# Redesigning an antibody Fv against a Sel1 repeat-containing protein

The target was a Sel1 repeat-containing protein from Brucellaceae, possibly one domain of a longer chain. The binder was an antibody Fv, with a heavy variable domain (H:) and a light variable domain (L:). Residues were numbered sequentially along each chain, not by an antibody scheme.

Target: MVQSQSLLQRDKPATQDRILLELGLKYAIGRDCEIDVVEAHKWLNIAAIRGNQKAARMRNQVAATMSKSELAAALRGARDWMNAH

Starting design: VH: EVQLVESGPALVKPTQTLTLTCSFSGFSLSTDGVGVSWIRQPPGKALEWLALITYRHDEDYITYSSSLKTRLTISKDTSKSQVVLTMTNMDPVDTATYYCARLPPRVRPFFYYFDLWGRGTLVTVSS VL: QPVLTQPPSASGTPGQRVTISCSGSSSNIRYSSVSWYQQVPGTAPKLLIYGNSDRPSGVPDRFSGSKSATSASLAISGLQSEDEADYYCAARDIDSDDAWVFGGGTKLTVL

The predicted pose of the binder on its target:
Amino acid sequence: MVQSQSLLQRDKPATQDRILLELGLKYAIGRDCEIDVVEAHKWLNIAAIRGNQKAARMRNQVAATMSKSELAAALRGARDWMNAH
Amino acid sequence: EVQLVESGPALVKPTQTLTLTCSFSGFSLSTDGVGVSWIRQPPGKALEWLALITYRHDEDYITYSSSLKTRLTISKDTSKSQVVLTMTNMDPVDTATYYCARLPPRVRPFFYYFDLWGRGTLVTVSS
Amino acid sequence: QPVLTQPPSASGTPGQRVTISCSGSSSNIRYSSVSWYQQVPGTAPKLLIYGNSDRPSGVPDRFSGSKSATSASLAISGLQSEDEADYYCAARDIDSDDAWVFGGGTKLTVL
């Protein structure tokens, strides 16, 4: 499994995925906005599903500070966004 | 007044298991988001983080130093206001002062810090 | 060897301003807030700065912190003899399974 993936060369986490990562980080630390863990988790989760491993680790850090209702809202938001695009 | 005090053996033989207790007062591990961490410092060397236990929504969240996690177990007893660290297979390189420290409640993602520290307890591992 | 790099020593004379750097990477300081700890020899560490630049109650305003990209800095203005101590920066590191990482420490000497 790992061997076959190394033969199918893939670029480093794509720069388009970096936009999603940076958006999630913006909401997680409150850069130029109020902190919003629901938006943070949503965008980091979308990037993680697209294969960004750093986003997956950051998403898990955000999730550790969220309530169950906040997490459910973030998961719904990510699903809705991905379904509409 | 918030205080943390470390206790445990001053001397441990190689291969033995170390058990350290952090007894604290002035806060509760039932408070959402609060935590206790263990950090050590070999004589004359830098601080090294070991473990963290936090409490959120009736669940404990535990993290360990990646290089030591197979040797570490952290647990709490909320009714006794204690956190316990167990470290297996002690070696002379594990000789250090061991500290416990508080993670304050309601920390945000990526904004963690240790606001209060115990005085530390020296553990010597001699062959 | 520490993930966060600090100069091993720094010095100044009373009344001067001294800065201590903390160099990290995109796996830590870029996204994690930085905290700073003062350790007077023979004592436990004490929180000095959290959230990159915030001071806890009881820390004089001559201590200040800042962060830029993947680096952080602690500044001490109006240096006093009691400021002679070891100083450590700390942050979370995503590439180390979200471990806490400390800098190697800086020994500050007041001349």

All structures and binding effects described here were computed, not observed in an experiment. The starting design had no dependable modelled placement on the target, so none of its residues could be assigned a contact. It served as the first baseline. Each variant was built on the best design so far and compared with it.

## L:p.Ser26Gly

In silico, the L:p.Ser26Gly variant's affinity declined relative to the baseline. The change, in CDR-L1, replaced a small polar side chain with a single hydrogen. Neither version could be placed reliably on the target, so the contacts did not explain the predicted loss. Ser26 was kept.

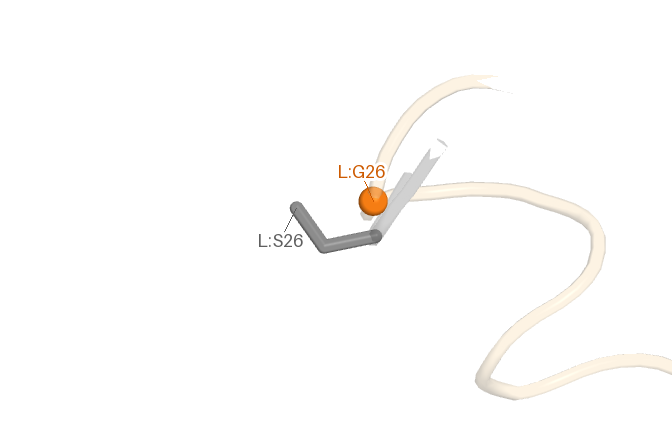
Close-up of L:p.Ser26Gly, with the old side chain in gray and the new one in orange; no target residue (blue) is near enough to be drawn. Only one of the repeated predictions is pictured each time, with dashes for its possible hydrogen bonds; the text goes by what most predictions agree on, which may be fewer bonds.

## L:p.Asp54Asn

Note on L:p.Asp54Asn: predicted binding stayed put. This CDR-L2 change removed a negative charge while keeping a similar size. Asn54 made no lasting contact with the target in the model, which may be why the swap mattered little. Asp54 remained in the baseline.

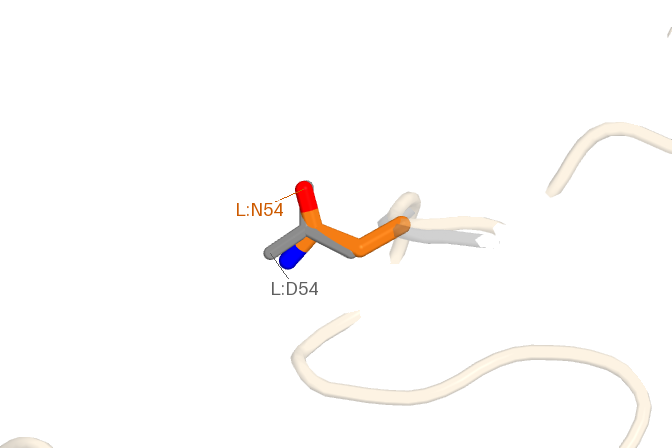
Close-up of L:p.Asp54Asn, with no target residue near enough to be drawn.

## L:p.Ser32Gln

The L:p.Ser32Gln variant was thought to leave this binder better able to bind the target. Ser32, in CDR-L1, had no assignable contact in the baseline. Gln32 formed a hydrogen bond with target Gln61. A plausible reason is reach: glutamine is polar like serine but considerably longer. The variant became the new baseline.

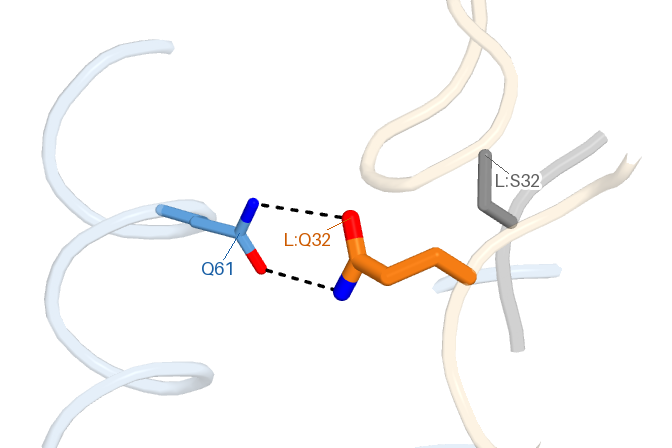
Close-up of L:p.Ser32Gln beside target Gln61.

## H:p.Arg108Asn

In silico, the H:p.Arg108Asn variant's affinity was on par with the baseline. In CDR-H3, the Arg108 side chain had hydrogen-bonded to the backbone of target Ile29 and lain against target Ile35. Asn108 kept both interactions and also touched the Ile29 side chain, while L:Tyr31 gained a contact with target Lys54. The retained contacts probably account for the similar prediction. Arg108 stayed.

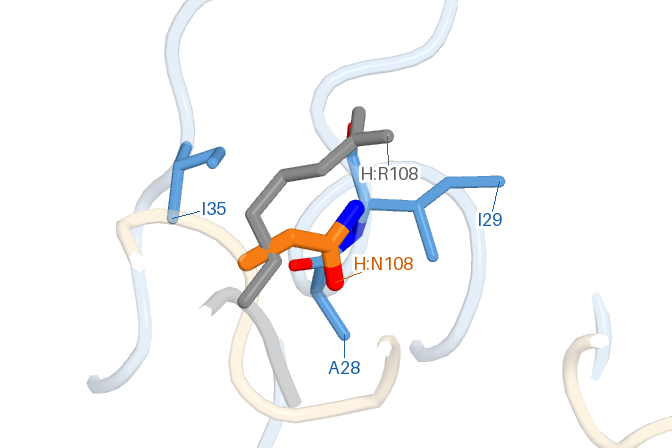
Close-up of H:p.Arg108Asn near target Ala28, Ile29 and Ile35.

## H:p.Tyr61Trp, H:p.Pro109Asp, H:p.Tyr112Leu and L:p.Ser27Thr

Note on this four-change variant: predicted binding went down sharply. In the baseline, H:Pro109 rested against target Val62 and Thr65. H:Tyr61, H:Tyr112 and L:Ser27 made only marginal contacts, with target Ala64, Thr65 and Lys54 respectively. The variant had no dependable placement. Replacing nonpolar Pro109 with charged aspartate may have hurt, but the four effects could not be separated. None was carried forward.

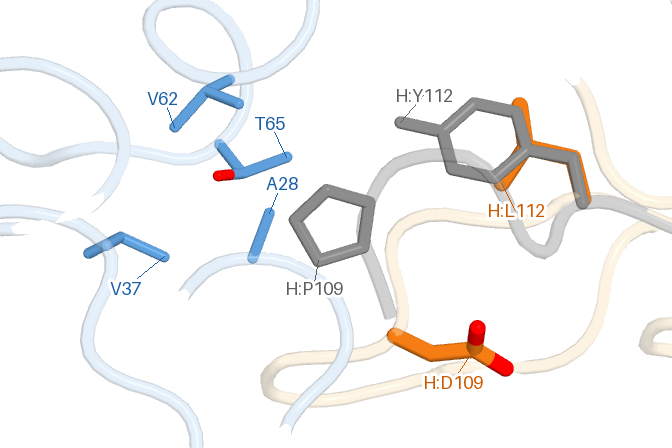
Close-up of H:p.Pro109Asp and H:p.Tyr112Leu, with target Ala28, Val37, Val62 and Thr65.

## H:p.Phe111Tyr, H:p.Tyr112His, L:p.Ile94Arg and L:p.Asp98Glu

The variant with these four changes was thought to leave this binder far less able to bind the target. L:Ile94, in CDR-L3, had covered target Lys54, Arg57 and Met58, with its own backbone hydrogen-bonding to Arg57. L:Asp98 had bonded to target Gln61, H:Phe111 had touched target Ile29, and H:Tyr112 had grazed target Thr65. No reliable placement survived. Arginine at position 94 would have brought positive charge towards Lys54 and Arg57, a likely source of repulsion, though no single change could be blamed. The baseline was unchanged.

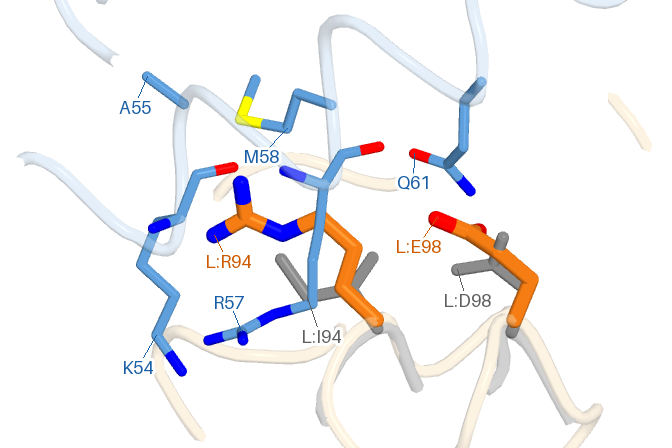
Close-up of L:p.Ile94Arg and L:p.Asp98Glu, with target Lys54, Ala55, Arg57, Met58 and Gln61.

## H:p.His57Ser, H:p.Phe111Tyr, L:p.Ile94Gln and L:p.Asp95Gln

In silico, this combined variant's affinity declined greatly relative to the baseline. H:His57, in CDR-H2, had used its side chain to hydrogen-bond to the backbones of target Thr65 and Ser67, and had also touched Met66. L:Asp95 had formed salt bridges with target Lys54 and Arg57. H:Phe111 had contacted target Ile29, and L:Ile94 had covered Lys54, Arg57 and Met58. The model could no longer seat the binder dependably. Neutral Gln95 could not have kept the salt bridges, which may have contributed to the joint loss. All four original residues were retained.

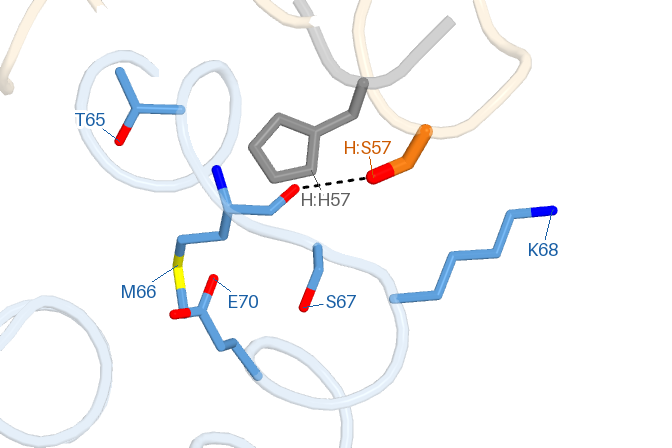
Close-up of H:p.His57Ser, with target Thr65, Met66, Ser67, Lys68 and Glu70.

## L:p.Arg30Gly, L:p.Gln32Phe, L:p.Arg92Pro and L:p.Ala99Gly

Note on this light-chain variant: predicted binding went down by a large margin. Gln32 had hydrogen-bonded to target Gln61, and Arg92 had lightly touched the same residue. Arg30 and Ala99 had no lasting contacts. The variant lost its dependable placement. Phenylalanine cannot make the side-chain hydrogen bond that glutamine made, a possible factor among four untested separately. The baseline stood.

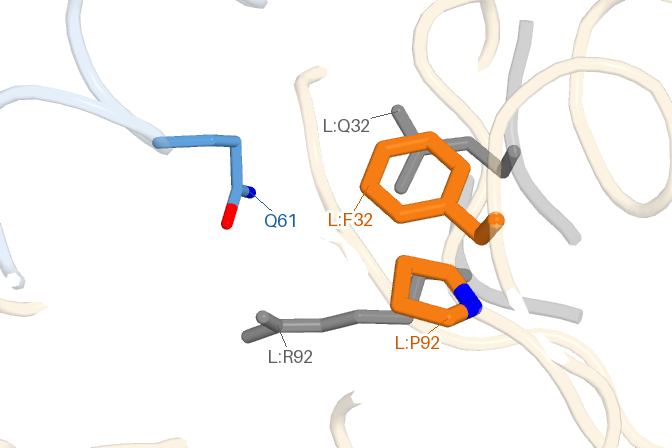
Close-up of L:p.Gln32Phe and L:p.Arg92Pro beside target Gln61.

## H:p.Thr54Glu, H:p.Val107Lys, L:p.Gln32Tyr and L:p.Asp98Glu

The variant with these four changes was thought to leave this binder just as able to bind the target. H:Glu54 and H:Lys107, like the residues they replaced, made no lasting contacts. L:Tyr32 only grazed target Gln61, losing the hydrogen bond of Gln32. L:Glu98 kept its bond to Gln61 and added contact with target Arg57. Elsewhere, H:His57 and H:Tyr112 gained hydrogen bonds, while H:His57 lost contacts with Met66 and Ser67 and H:Phe111 lost Ile29. These gains and losses may have offset one another. No change was adopted.

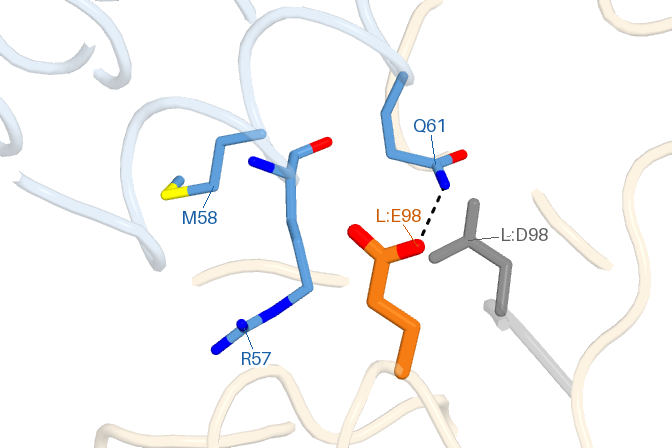
Close-up of L:p.Asp98Glu near target Arg57, Met58 and Gln61.

## L:p.Asp98Asn

In silico, the L:p.Asp98Asn variant's affinity improved greatly over the baseline. In CDR-L3, Asp98 had contacted and hydrogen-bonded to target Gln61. Asn98 kept both interactions, and its side chain also bonded to the backbone of target Arg57. H:Arg56, H:Tyr61 and L:Arg92 gained contacts too, although the backbone bond from L:Ile94 to Arg57 was lost. The neutral amide probably suited this polar spot better than a carboxylate. Asn98 entered the new baseline.

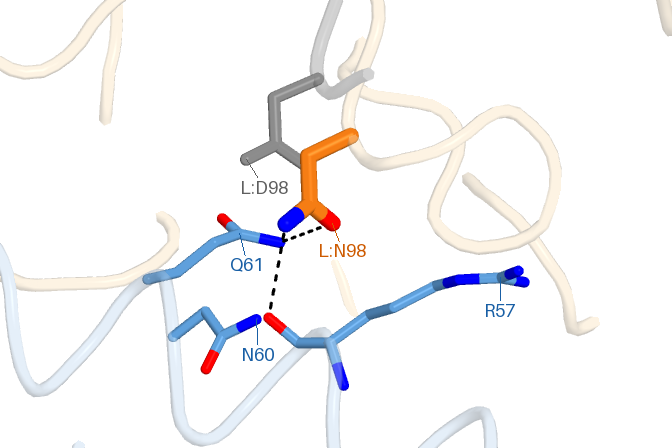
Close-up of L:p.Asp98Asn near target Arg57, Asn60 and Gln61.

## L:p.Tyr31His

Note on L:p.Tyr31His: predicted binding went down sharply. Tyr31, in CDR-L1, had lain against target Leu21, Leu25, Lys54 and Met58 and hydrogen-bonded to Glu22. His31 kept only the Leu25 contact, although L:Ile94 regained its backbone bond to Arg57. Histidine's smaller, more polar ring probably covered this largely greasy patch less well. Tyr31 was kept.

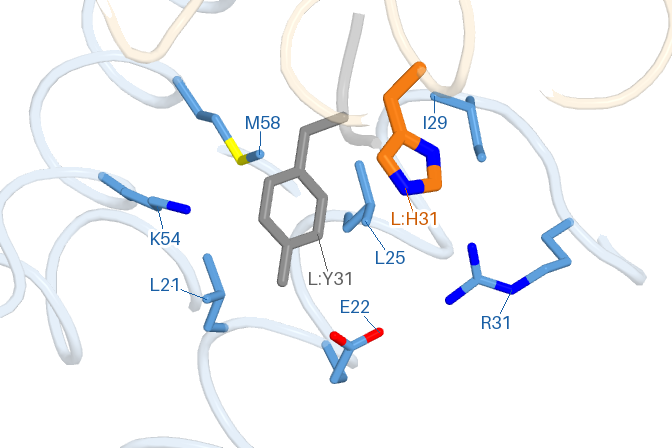
Close-up of L:p.Tyr31His, with target Leu21, Glu22, Leu25, Ile29, Arg31, Lys54 and Met58.

## H:p.Tyr61Leu, L:p.Tyr31His, L:p.Gln32Asn and L:p.Arg92Leu

The variant with these four changes was thought to leave this binder far less able to bind the target. It replaced the Tyr31 contacts just described, the Gln32 hydrogen bond to target Gln61, Arg92's contact with Gln61 and H:Tyr61's contact with Ala64. No dependable placement remained. Since Tyr31His alone had a large predicted cost, it may have driven much of this loss; the other three were not isolated. The baseline did not move.

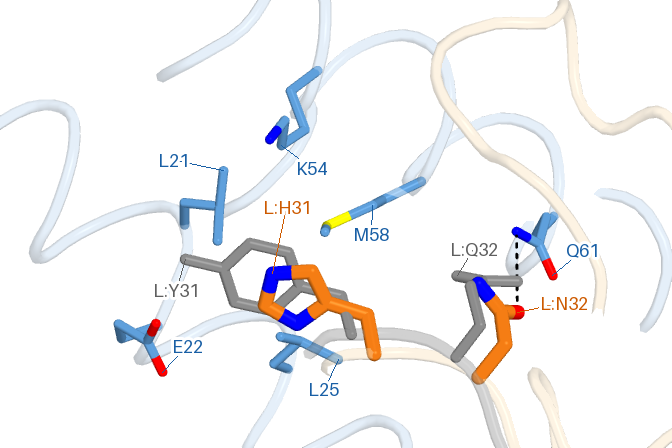
Close-up of L:p.Tyr31His and L:p.Gln32Asn, with target Leu21, Glu22, Leu25, Lys54, Met58 and Gln61.

## H:p.Arg108Asn, H:p.Phe111Met, H:p.Tyr112Asn and L:p.Arg92Val

In silico, this four-change variant's affinity improved over the baseline. H:Asn108 touched target Ile29 where Arg108 had touched Ile35. H:Met111 lost Phe111's contact with Ile29, while H:Asn112 and L:Val92 only brushed Gln61. Neighbors gained: H:Pro109 reached target Ala28 and H:Phe110 reached Ile29. L:Asn98 lost its bond to Gln61. The smaller side chains may have let Pro109 and Phe110 settle closer, but credit belongs to the set. All four changes were carried forward.

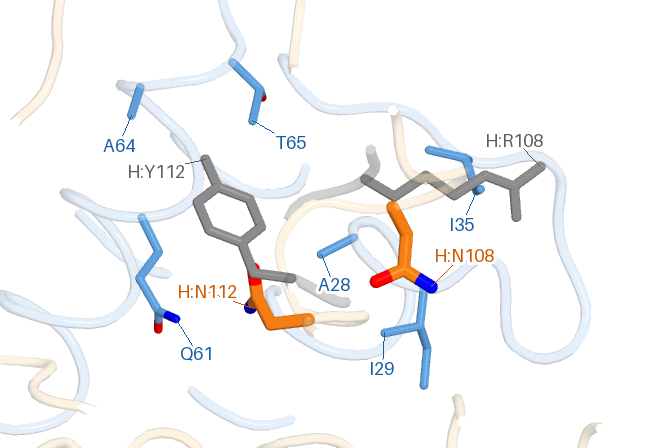
Close-up of H:p.Arg108Asn and H:p.Tyr112Asn, with target Ala28, Ile29, Ile35, Gln61, Ala64 and Thr65.

## L:p.Ser96Thr

Note on L:p.Ser96Thr: predicted binding went down. Ser96, in CDR-L3, had no lasting contact, and Thr96 merely grazed target Arg57. Meanwhile, H:Arg56 lost Ala64, L:Tyr31 lost its bond to Glu22, and L:Asn98 lost its packing against Arg57. Threonine's extra bulk may have disturbed the surrounding fit. Ser96 stayed.

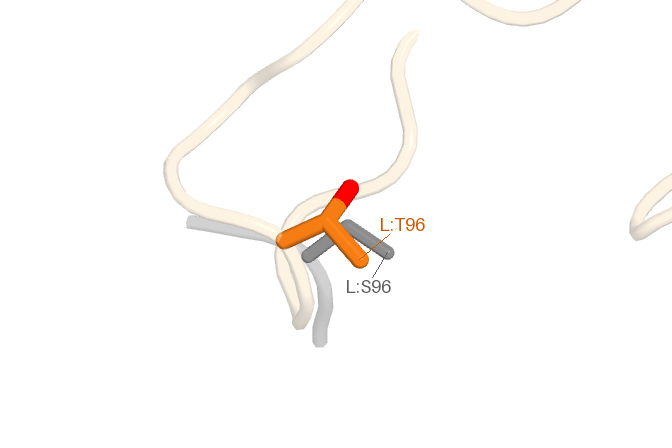
Close-up of L:p.Ser96Thr, with no target residue near enough to be drawn.

## H:p.Tyr61Leu, H:p.Phe110Tyr, L:p.Ile94Trp and L:p.Asn98Pro

The variant with these four changes was thought to leave this binder far less able to bind the target. H:Leu61 kept the Ala64 contact, and L:Trp94 kept Ile94's contacts and added hydrogen bonds to Arg57 and Gln61. H:Tyr110 lost Val62 but gained a bond to the backbone of Met58. L:Pro98 lost every lasting contact that Asn98 had made with Arg57 and Gln61. Proline lacks the amide side chain, a likely contributor, though the changes were not separated. None was accepted.

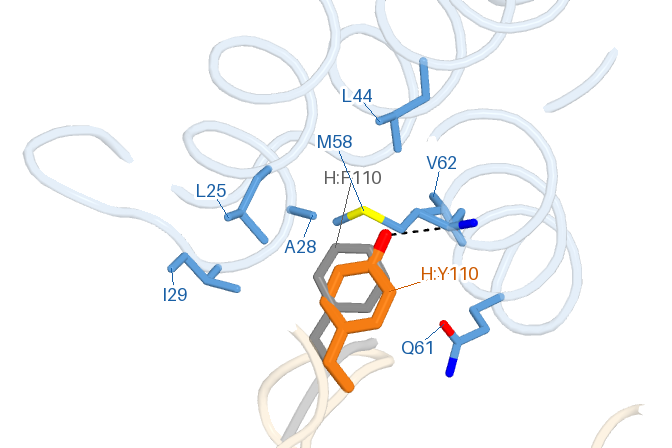
Close-up of H:p.Phe110Tyr, with target Leu25, Ala28, Ile29, Leu44, Met58, Gln61 and Val62.

## The final design

The best design was the baseline carrying L:p.Ser32Gln, L:p.Asp98Asn, H:p.Arg108Asn, H:p.Phe111Met, H:p.Tyr112Asn and L:p.Arg92Val. Its predicted binding was far better than the starting design's, and its modelled interface was well defined.

Final design: VH: EVQLVESGPALVKPTQTLTLTCSFSGFSLSTDGVGVSWIRQPPGKALEWLALITYRHDEDYITYSSSLKTRLTISKDTSKSQVVLTMTNMDPVDTATYYCARLPPRVNPFMNYFDLWGRGTLVTVSS VL: QPVLTQPPSASGTPGQRVTISCSGSSSNIRYQSVSWYQQVPGTAPKLLIYGNSDRPSGVPDRFSGSKSATSASLAISGLQSEDEADYYCAAVDIDSDNAWVFGGGTKLTVL

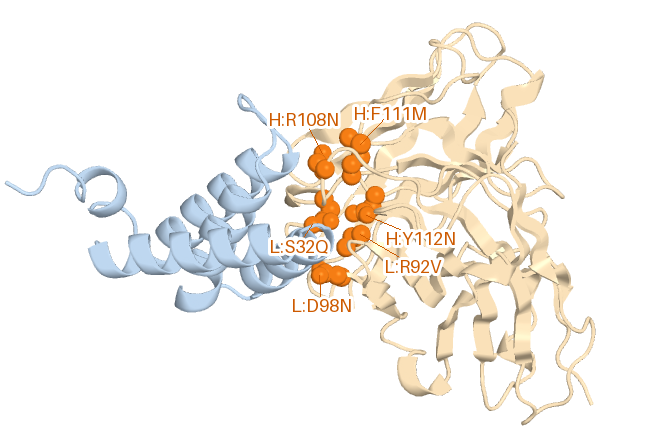
The whole final complex, with the target in pale blue, the binder in pale orange and the side chains that differ from the start as orange spheres.

## What this target wants from a binder

The predictions favored a binder that covers the target's greasy helical surface and meets its polar rim with matched partners. At the center, H:Phe110 lay against Leu25, Ala28, Ile29, Met58, Gln61 and Val62, with H:Pro109 beside it. Nonpolar side chains suited both positions, although their replacements were tested only in groups.

L:Tyr31 had the clearest support: a large aromatic that also bonded to Glu22 was favored over histidine. At L:98, asparagine was favored over aspartate in a direct comparison; glutamate and proline appeared only in combinations. At L:32, glutamine was favored over serine, while phenylalanine, tyrosine and asparagine were never isolated.

Around Lys54 and Arg57, the models favored acidic L:Asp95 and L:Asp97 for salt bridges, and nonpolar L:Ile94 between them and Met58. Adding positive charge there looked unwise, though that rests on a combined variant. H:His57 and H:Arg56 served the Thr65–Ser67 edge through hydrogen bonds to the target's backbone.

The predictions also advised caution at residues without direct contacts, since L:p.Ser96Thr carried a predicted cost. One question stayed open: L:Arg30 sat near target Arg18, a like charge, and was never changed alone.